Sequence variants of a nanobody designed against Rv3488

The target is the transcriptional regulator Rv3488.

Target sequence: MREFQRAAVRLHILHHAADNEVHGAWLTQELSRHGYRVSPGTLYPTLHRLEADGLLVSEQRVVDGRARRVYRATPAGRAALTEDRRALEELAREVLGGQSHTAGNGT

Starting nanobody, numbered sequentially along the chain: EVQLVESGGGLVQPGGSLTLSCAASGFTISYYDSAWYRQAPGKKRELVAGITYNGKPYYMDSVKGRFTISRDNAKNSVYLQMNSLRAEDTAVYYCATEGADPGASYGDFTTLWGQGTLVTVSS

Predicted structure:
């Protein structure tokens, strides 16, 4: 399920970056809480690709004497998130909402 | 396993020069932002200089114009050229990469640290 996990990770990144500034270490912890074990070697290229596509912007900052790279969604990134949410809702409706799991008892 | 190993520290006279090296193993250093920190006796660890994943260097004011950070992707290494050294540059110097420690469990934000190399500036 690697391709589906990549799409879910992308959606999580855009979701969190749309409302807040985020950094990679925090994203690693947050994704782990949702069961996504994303290595730094996967996460940072993903962030760089989203930035190259114009969906994120980042800057290096010094926070409490530590150098950190923070990311946030651009207007294009927010638009992509809106489209991704719509697509996810449609997929969930088709794949999950069309199932009649209680019908197994009556049919 | 991932690690950073610093080298090149030593004793040097004021006005002298040293080159510090930081060799990365187990990961590709150019995927991450890298930085040098230092900790003088009785002081907190402080940022000195860094180089972004896309190769842009930056410096704290205390070292600007005297120190140069660079990266060699073929050698998977980061360097700190220190010139015009002063007594206040005496410290243990640490190499760090943001997000390179997959085993950083909880409070260090996946920052990978080296063990440090001592620089002493004394006559």
């Amino acid at each position: 399920m690697r391709e589906f996990q990549r799409a879910a990770v992308r959606l999580h990144i855009l979701h969190h970056a749309a409302d807040n500034e985020v950094h990679g270490a925090w994203l690693t912890q947050e994704l782990s809480r949702h069961g996504y074990r994303v290595s730094p070697g996967t996460l940072y290229p993903t962030l760089h690709r989203l930035e190259a596509d114009g969906l994120l912007v980042s800057e290096q900052r010094v926070v409490d004497g530590r150098a950190r790279r923070v990311y946030r969604a651009t207007p294009a990134g927010r638009a992509a998130l809106t489209e991704d949410r719509r697509a996810l809702e449609e997929l969930a409706r088709e794949v999950l909402g069309g199932q009649s799991h209680t019908a197994g008892n009556g049919t | 396993e991932v690690q950073l190993v610093e080298s090149g520290g030593g004793l040097v006279q004021p006005g002298g020069s040293l080159t510090l090296s930081c060799a990365a193993s187990g990961f590709t250093i150019s995927y991450y932002d890298s930085a040098w920190y230092r900790q003088a006796p009785g002081k907190k660890r402080e940022l000195v200089a860094g180089i972004t994943y896309n190769g842009k260097p930056y410096y704290m004011d205390s070292v600007k114009g005297r120190f140069t950070i660079s990266r060699d992707n073929a050698k998977n290494s980061v360097y700190l050229q220190m010139n015009s050294l002063r007594a206040e540059d005496t410290a243990v110097y640490y190499c760090a990469t943001e997000g390179a420690d997959p085993g950083a469990s909880y409070g260090d934000f996946t920052t990978l640290w080296g063990q440090g190399t001592l620089v002493t500036v004394s006559s």

All structures and binding effects described here are computational predictions, and none rests on an experimental measurement.

For the design carrying Y32V, P102M and G107K, the predicted strength of binding stays about that of the starting nanobody. In the binder's CDR1, Tyr32 lies against target Pro40 and Tyr44 and hydrogen bonds to the backbone of Gly41, whereas valine keeps only the Tyr44 contact. In CDR3, position 102 grazes target Pro40 as either proline or methionine, and position 107 gives up a marginal contact with target Gln29. Binder Thr110 also loses its packing against target Ala25. The ring and hydroxyl of Tyr32 appear dispensable, although compensation among the mutations cannot be excluded. The starting design is retained.

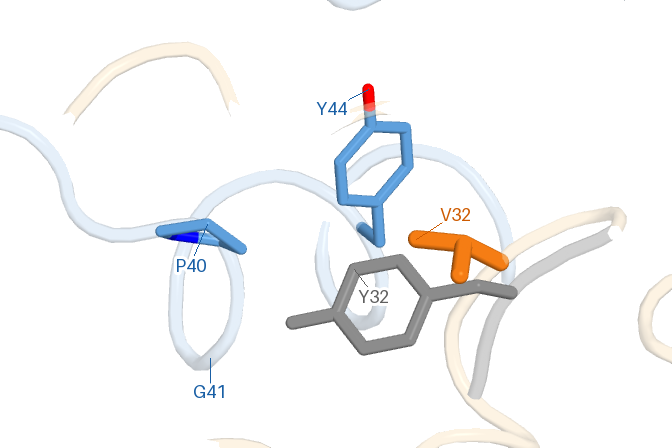
Y32V beside target Pro40, Gly41 and Tyr44, with the old side chain in gray, the new one in orange and target residues in blue. Only one of the repeated predictions is pictured each time, with dashes for its possible hydrogen bonds; some don't hold up in repeat predictions, and the text doesn't count them.

Relative to the starting design, Y31K with Y58K is predicted to strongly disfavor complex formation. Binder Tyr31 in CDR1 only brushes target Tyr44 and His48, while Tyr58 in CDR2 rests against target Gln60. Both mutations trade an aromatic ring for a flexible, positively charged chain, which may suit this arginine-rich site poorly. The variant cannot be placed reliably on the target, so its contacts are unknown, and neither mutation can be blamed alone.

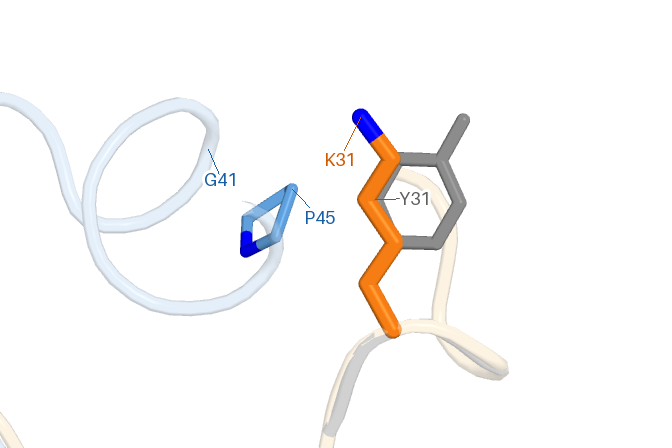
Y31K near target Gly41 and Pro45, with the variant superimposed on the earlier pose.

In terms of predicted binding, Y58L is a step backward from the best design so far. Leucine is hydrophobic but lacks the flat face that binder Tyr58 offers to target Gln60. No dependable model of the new complex emerges, but this single mutation suggests that hydrophobicity alone is insufficient at position 58.

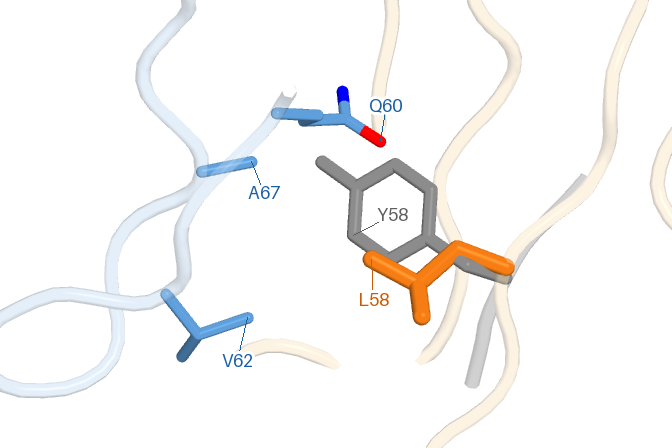
Y58L with target Gln60, Val62 and Ala67.

If E98Y were made, binding would be expected to be severely compromised. Binder Glu98 in CDR3 makes only light contact with target His23, Tyr44, Ala67 and Arg68, and the variant's binding mode is unresolved. Such light contacts do not by themselves explain so large a loss. Plausibly, a negative charge is useful near Arg68, or the space cannot accommodate a ring.

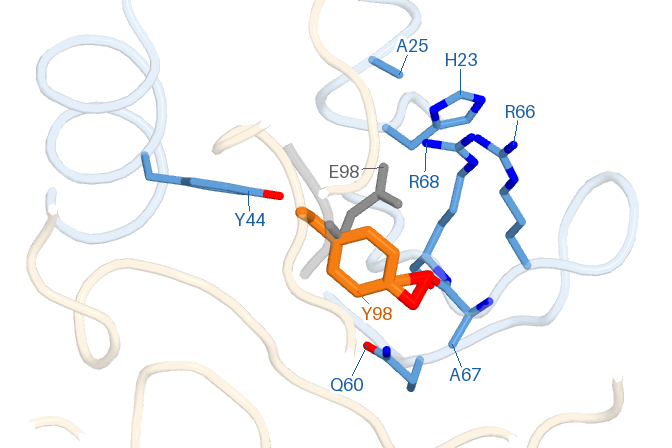
E98Y among target residues including His23, Tyr44, Ala67 and Arg68.

With Y53I and D108T in place, modelled binding is far weaker than for the best design so far. Binder Tyr53 in CDR2 lies against target His48 and Arg69 and hydrogen bonds to Glu51, while binder Asp108 just reaches target Arg66. The isoleucine side chain cannot donate that hydrogen bond, and threonine removes a negative charge near an arginine. Either could contribute, and the variant's pose is too uncertain to interpret.

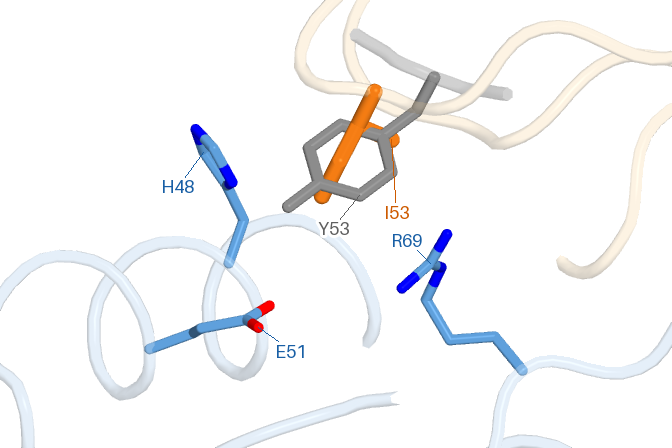
Y53I with target His48, Glu51 and Arg69.

For the D108Q design, the computed strength of binding shrinks. Glutamine keeps binder position 108 polar but makes it longer and neutral, and no reliable pose is obtained. Because the aspartate only skims target Arg66, its contribution may be electrostatic, an attraction that does not require close packing.

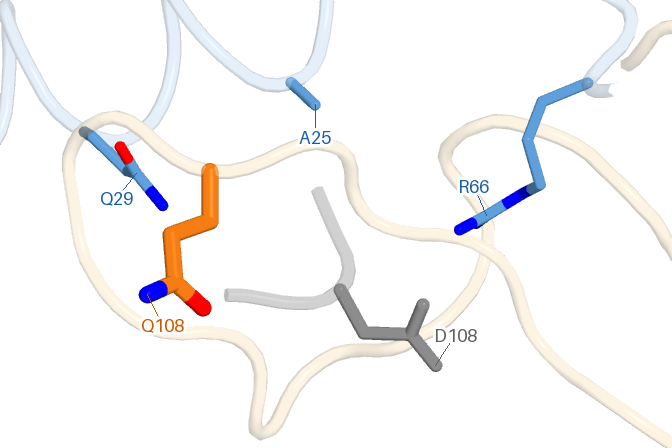
D108Q near target Ala25, Gln29 and Arg66, with the variant superimposed on the earlier pose.

Relative to the best design so far, Y53P is predicted to disfavor complex formation. Proline has neither the tyrosine's reach toward target His48 and Arg69 nor a donor for Glu51, and it constrains the backbone of the binder's CDR2. The new contacts cannot be assigned, but the result is consistent with a need for a long, hydrogen-bonding side chain here.

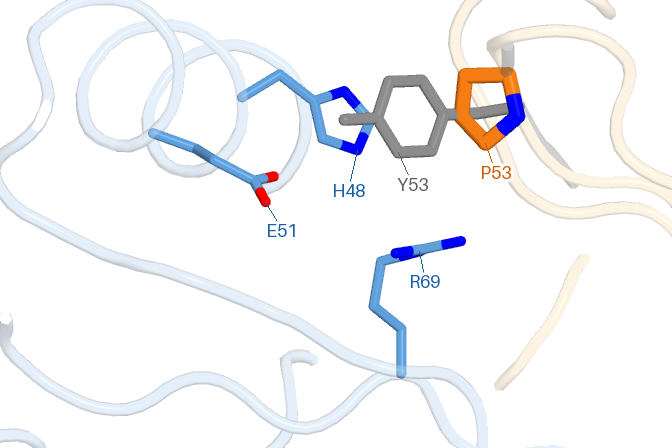
Y53P with target His48, Glu51 and Arg69.

In terms of modelled binding, D33T is a large step backward. Binder Asp33 in CDR1 sits against target Arg69 and forms a salt bridge with it. Threonine is similar in size but uncharged, and the variant has no well-defined position on the target. Loss of the ion pair is the likeliest explanation.

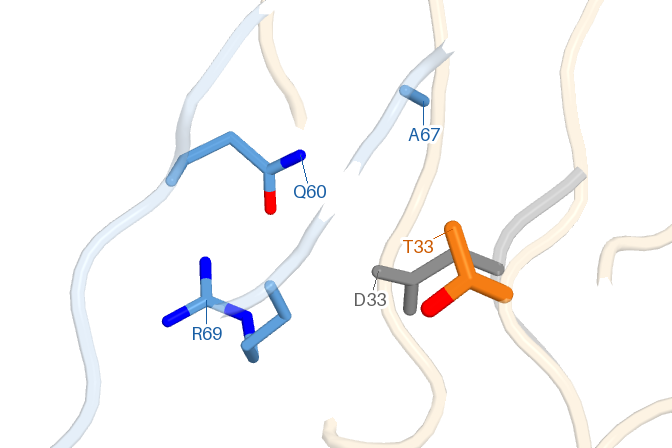
D33T with target Gln60, Ala67 and Arg69.

If Y32I and E98K were made together, predicted binding would be badly compromised. Isoleucine removes the binder ring that meets target Pro40 and Tyr44, and lysine reverses the charge next to target Arg68. The resulting geometry is uncertain. Since valine is tolerated at position 32 in the first design, the charge reversal is the more plausible cause, though it is not tested alone.

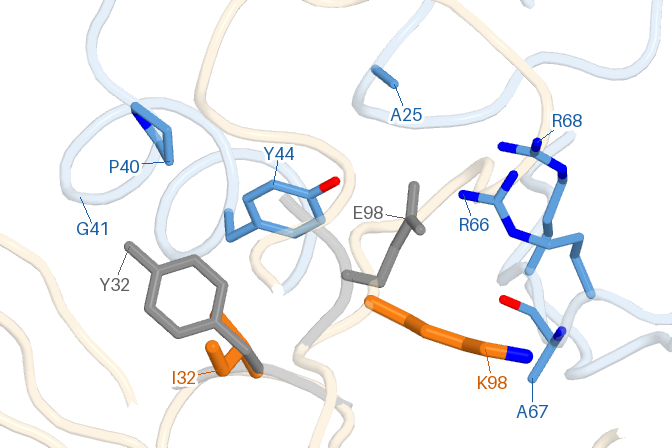
Y32I and E98K superimposed on the earlier pose, near target residues including Pro40, Tyr44 and Arg68.

With T110S and T111D in place, predicted binding is stronger than for the starting design. Binder Thr111 hydrogen bonds to target Arg66, whereas Asp111 forms salt bridges with both Arg66 and Arg68. At binder position 110, threonine's packing against target Ala25 and Thr28 dwindles to a light contact between serine and Ala25. A carboxylate serving two arginines is an attractive explanation for the gain, but the mutations are not separated. Both are carried forward.

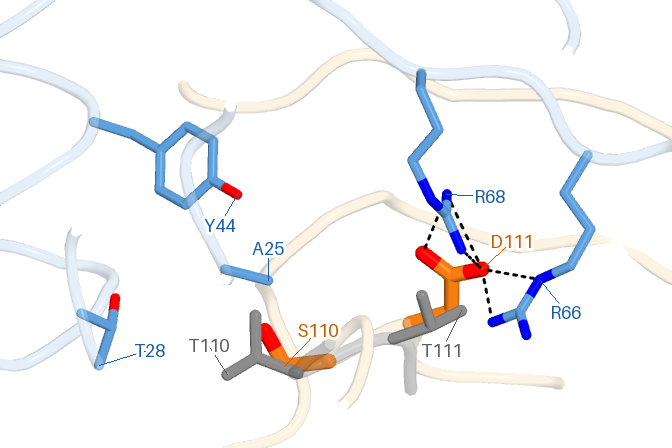
T110S and T111D with target Ala25, Thr28, Tyr44, Arg66 and Arg68.

For the design adding G99I and Y106F, the predicted strength of binding falls. Binder Gly99 lightly touches target Pro40 and Tyr44, and isoleucine retains only the latter. Binder Tyr106 leans on target Gln29, while phenylalanine merely grazes target Trp26. Elsewhere, binder Tyr31 gains packing on target Gly41, and binder Ala100 and Phe109 on target Ala25, but the hydrogen bond from binder Tyr32 to the Gly41 backbone disappears. These mixed changes point to no single cause.

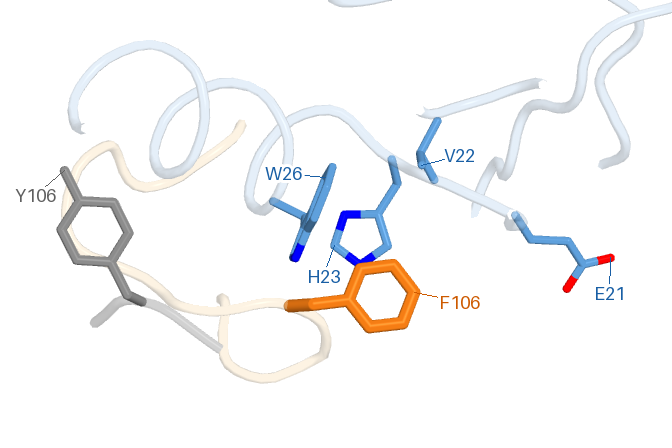
Y106F near target Glu21, Val22, His23 and Trp26, with the previous binder superimposed on the new pose.

Relative to the best design so far, the combination of D33T, G107N and S110F is computed to strongly disfavor complex formation. It again removes the binder's salt bridge to target Arg69, and it puts a bulky ring where binder Ser110 just meets target Ala25. Binder Gly107 has no persistent contact to lose. No trustworthy pose results, and because D33T is very damaging alone, little can be inferred about the other two mutations.

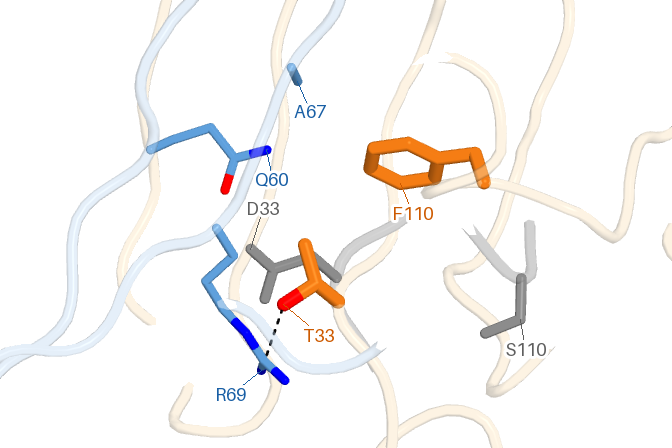
D33T and S110F with target Gln60, Ala67 and Arg69.

In terms of expected binding, Y58V with S110R is a major step backward. Valine is too short to reproduce the surface that binder Tyr58 presents to target Gln60. Arginine at binder position 110 adds bulk near target Ala25 and a positive charge beside the binder's own Asp111. The complex is poorly defined, so both explanations are tentative, although the first agrees with Y58L.

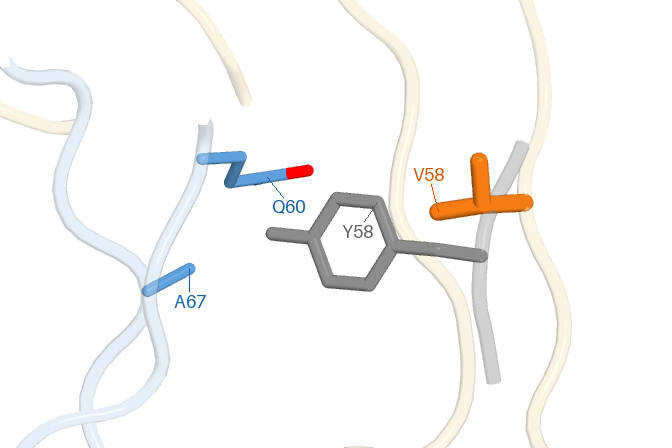
Y58V with target Gln60 and Ala67.

If Y53R were made, binding would be expected to improve. The hydrogen bond from binder Tyr53 to target Glu51 becomes a salt bridge, and Arg53 also hydrogen bonds to target Ser58. It gives up packing on target His48 but still lies against Arg69, where the nearby like charge is apparently outweighed. The pose shifts, so that binder Thr52 packs against target Gln60, binder Tyr58 hydrogen bonds to the same residue, and binder Ala104 meets target Pro40. Meanwhile, binder Tyr31 leaves target Pro45, and Tyr32 loses its contacts with target Pro40 and Gly41. Arginine seems to supply the reach and donors that isoleucine and proline lack, and Y53R is carried forward.

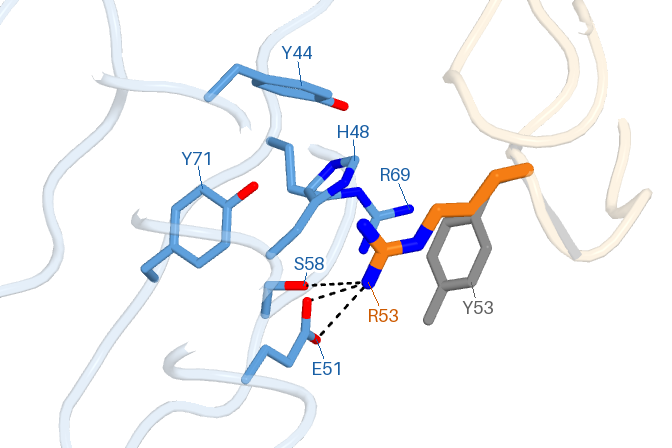
Y53R among target residues including His48, Glu51, Ser58 and Arg69, with the previous binder superimposed on the new pose.

With Y58W, E98D and D101T in place, computed binding is far weaker than for the best design so far. In that design, binder Tyr58 both packs against and hydrogen bonds to target Gln60, and binder Glu98 lies along target Arg68 while bonding to the Arg69 backbone. Binder Asp101 only brushes target Pro40 and Gly41. The variant has no reliable pose, but tryptophan lacks the hydroxyl and aspartate is one carbon shorter, so preserving aromaticity and charge may not preserve the fit.

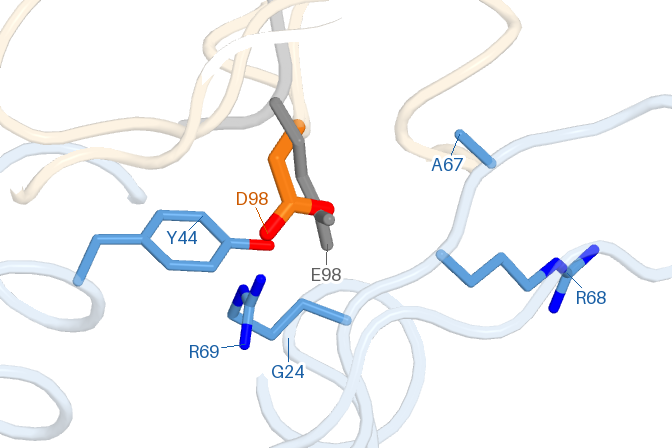
E98D with target Gly24, Tyr44, Ala67, Arg68 and Arg69.

For the design with Y58R, G99P and Y106L, the modelled strength of binding shrinks sharply. Binder Tyr58 is again taken from target Gln60, and proline stiffens CDR3 where binder Gly99 skims target Tyr44. Leucine replaces binder Tyr106, which in the best design so far lies along target Arg37, Val38 and Ser39 and hydrogen bonds to the backbones of the first two. The new contacts are indeterminate, and the loss cannot be apportioned.

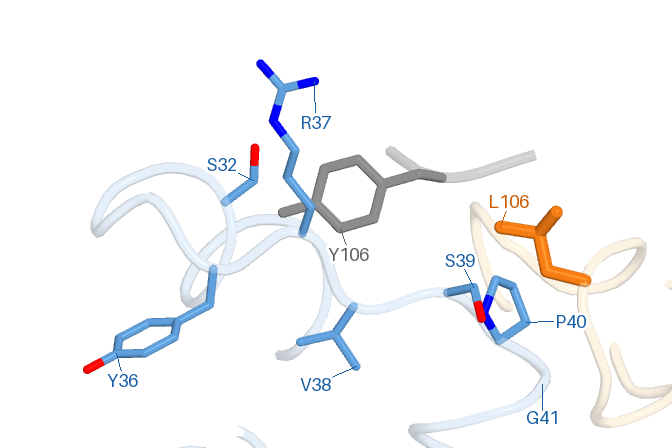
Y106L near target residues including Arg37, Val38 and Ser39, with the variant superimposed on the earlier pose.

Relative to the best design so far, E98Q is predicted to greatly disfavor complex formation. Binder Gln98 keeps both the packing on target Arg68 and the hydrogen bond to the Arg69 backbone, while binder Arg53 switches a hydrogen bond from target Ser58 to His48. The contacts therefore do little to explain the loss. Since glutamine nearly matches glutamate in shape, the negative charge is probably what matters beside the target's arginines.

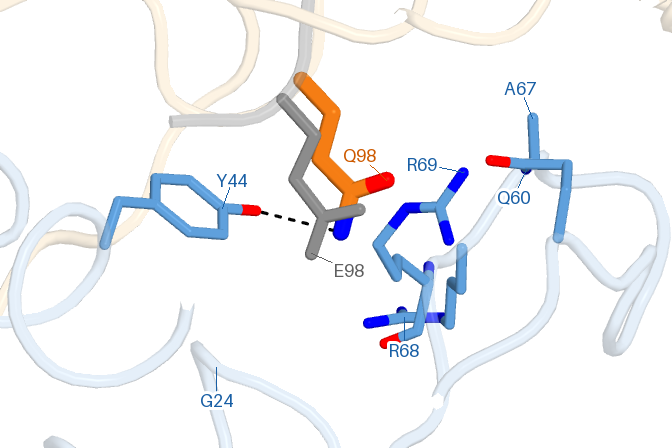
E98Q among target residues including Tyr44, Arg68 and Arg69.

In terms of predicted binding, the combination of A104E, Y106D and F109Q is an improvement over the best design so far. Binder position 104 gives up target Pro40 and position 106 gives up target Arg37 to Ser39, with neither new carboxylate finding a lasting partner. Binder Phe109 packs against target Gly24, Ala25, Thr28, Pro40 and Leu43, whereas Gln109 only grazes Pro40. Binder Ser110 gains packing on target Tyr44, but contacts are mostly lost and do not account for the result. Added negative charge or a rearranged CDR3 may be responsible. All three mutations are carried forward.

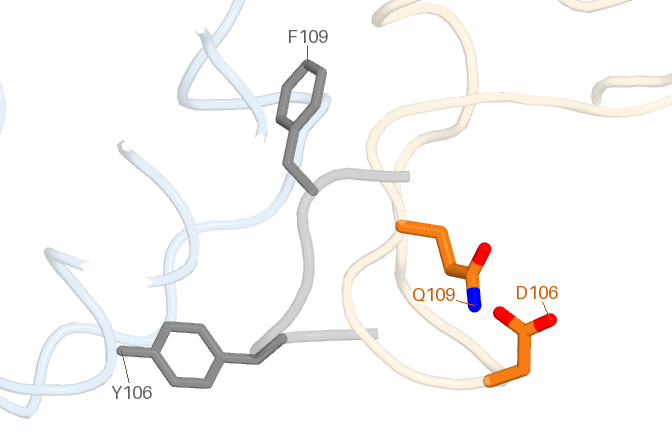
Y106D and F109Q, with the previous binder superimposed on the new pose and no target residue near enough to be drawn.

If D106Y were made, predicted binding would be essentially untouched. Binder Asp106 has no stable target contact, while the restored tyrosine packs along target Arg37, Val38 and Ser39 and hydrogen bonds to the Arg37 backbone. These contacts seem to bring no net benefit over aspartate. The preceding gain thus probably comes from A104E, F109Q or both, and Asp106 is retained.

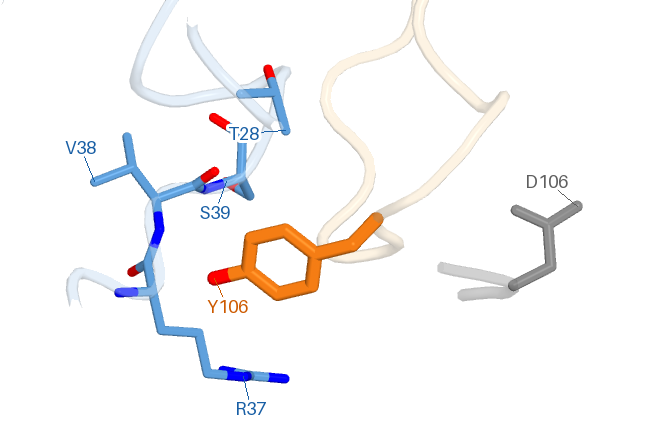
D106Y with target Thr28, Arg37, Val38 and Ser39, with the previous binder superimposed on the new pose.

The best design overall carries Y53R, A104E, Y106D, F109Q, T110S and T111D. It is predicted to bind far better than the starting nanobody, and its interface is modelled with confidence.

Final sequence: EVQLVESGGGLVQPGGSLTLSCAASGFTISYYDSAWYRQAPGKKRELVAGITRNGKPYYMDSVKGRFTISRDNAKNSVYLQMNSLRAEDTAVYYCATEGADPGESDGDQSDLWGQGTLVTVSS

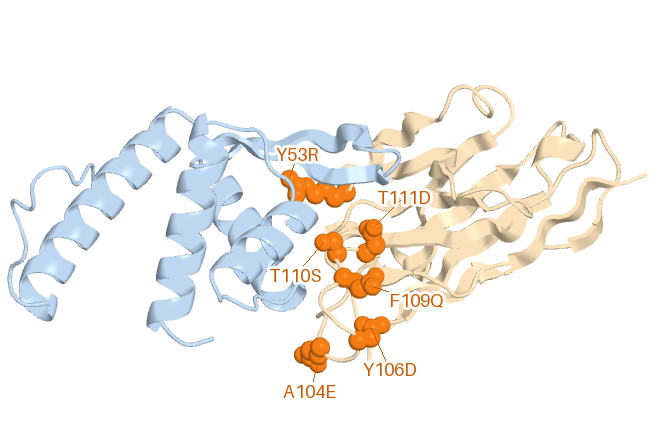
The final complex, with the target in pale blue, the binder in pale orange and the side chains that differ from the start as orange spheres.

The predictions favor a binder that meets target Arg66, Arg68 and Arg69 with well-placed carboxylates. Binder Asp33 pairs with Arg69, Asp111 bridges Arg66 and Arg68, and Glu98 lies against Arg68 while hydrogen bonding to target Tyr44 and the Arg69 backbone. Aspartate is also preferred to glutamine at binder position 108, although in the final model it rests on target Thr28 and Pro40. Positive charge is favored at binder position 53, where arginine reaches target Glu51 and Ser58.

Around these charges, the models favor tyrosine at binder position 58, which joins Thr52 against target Gln60. A small polar residue suits binder position 110, where serine hydrogen bonds to target Tyr44 and the Ala25 backbone. The binder's framework residues Tyr37 and Leu47 cover target Val62, Arg66 and Ala67, though alternatives are untested. Binder positions 32 and 106 appear more permissive, and extra contacts there need not strengthen predicted binding. The predictions argue against neutralizing Asp33 or Glu98, replacing Tyr58, or placing a short nonpolar side chain at position 53.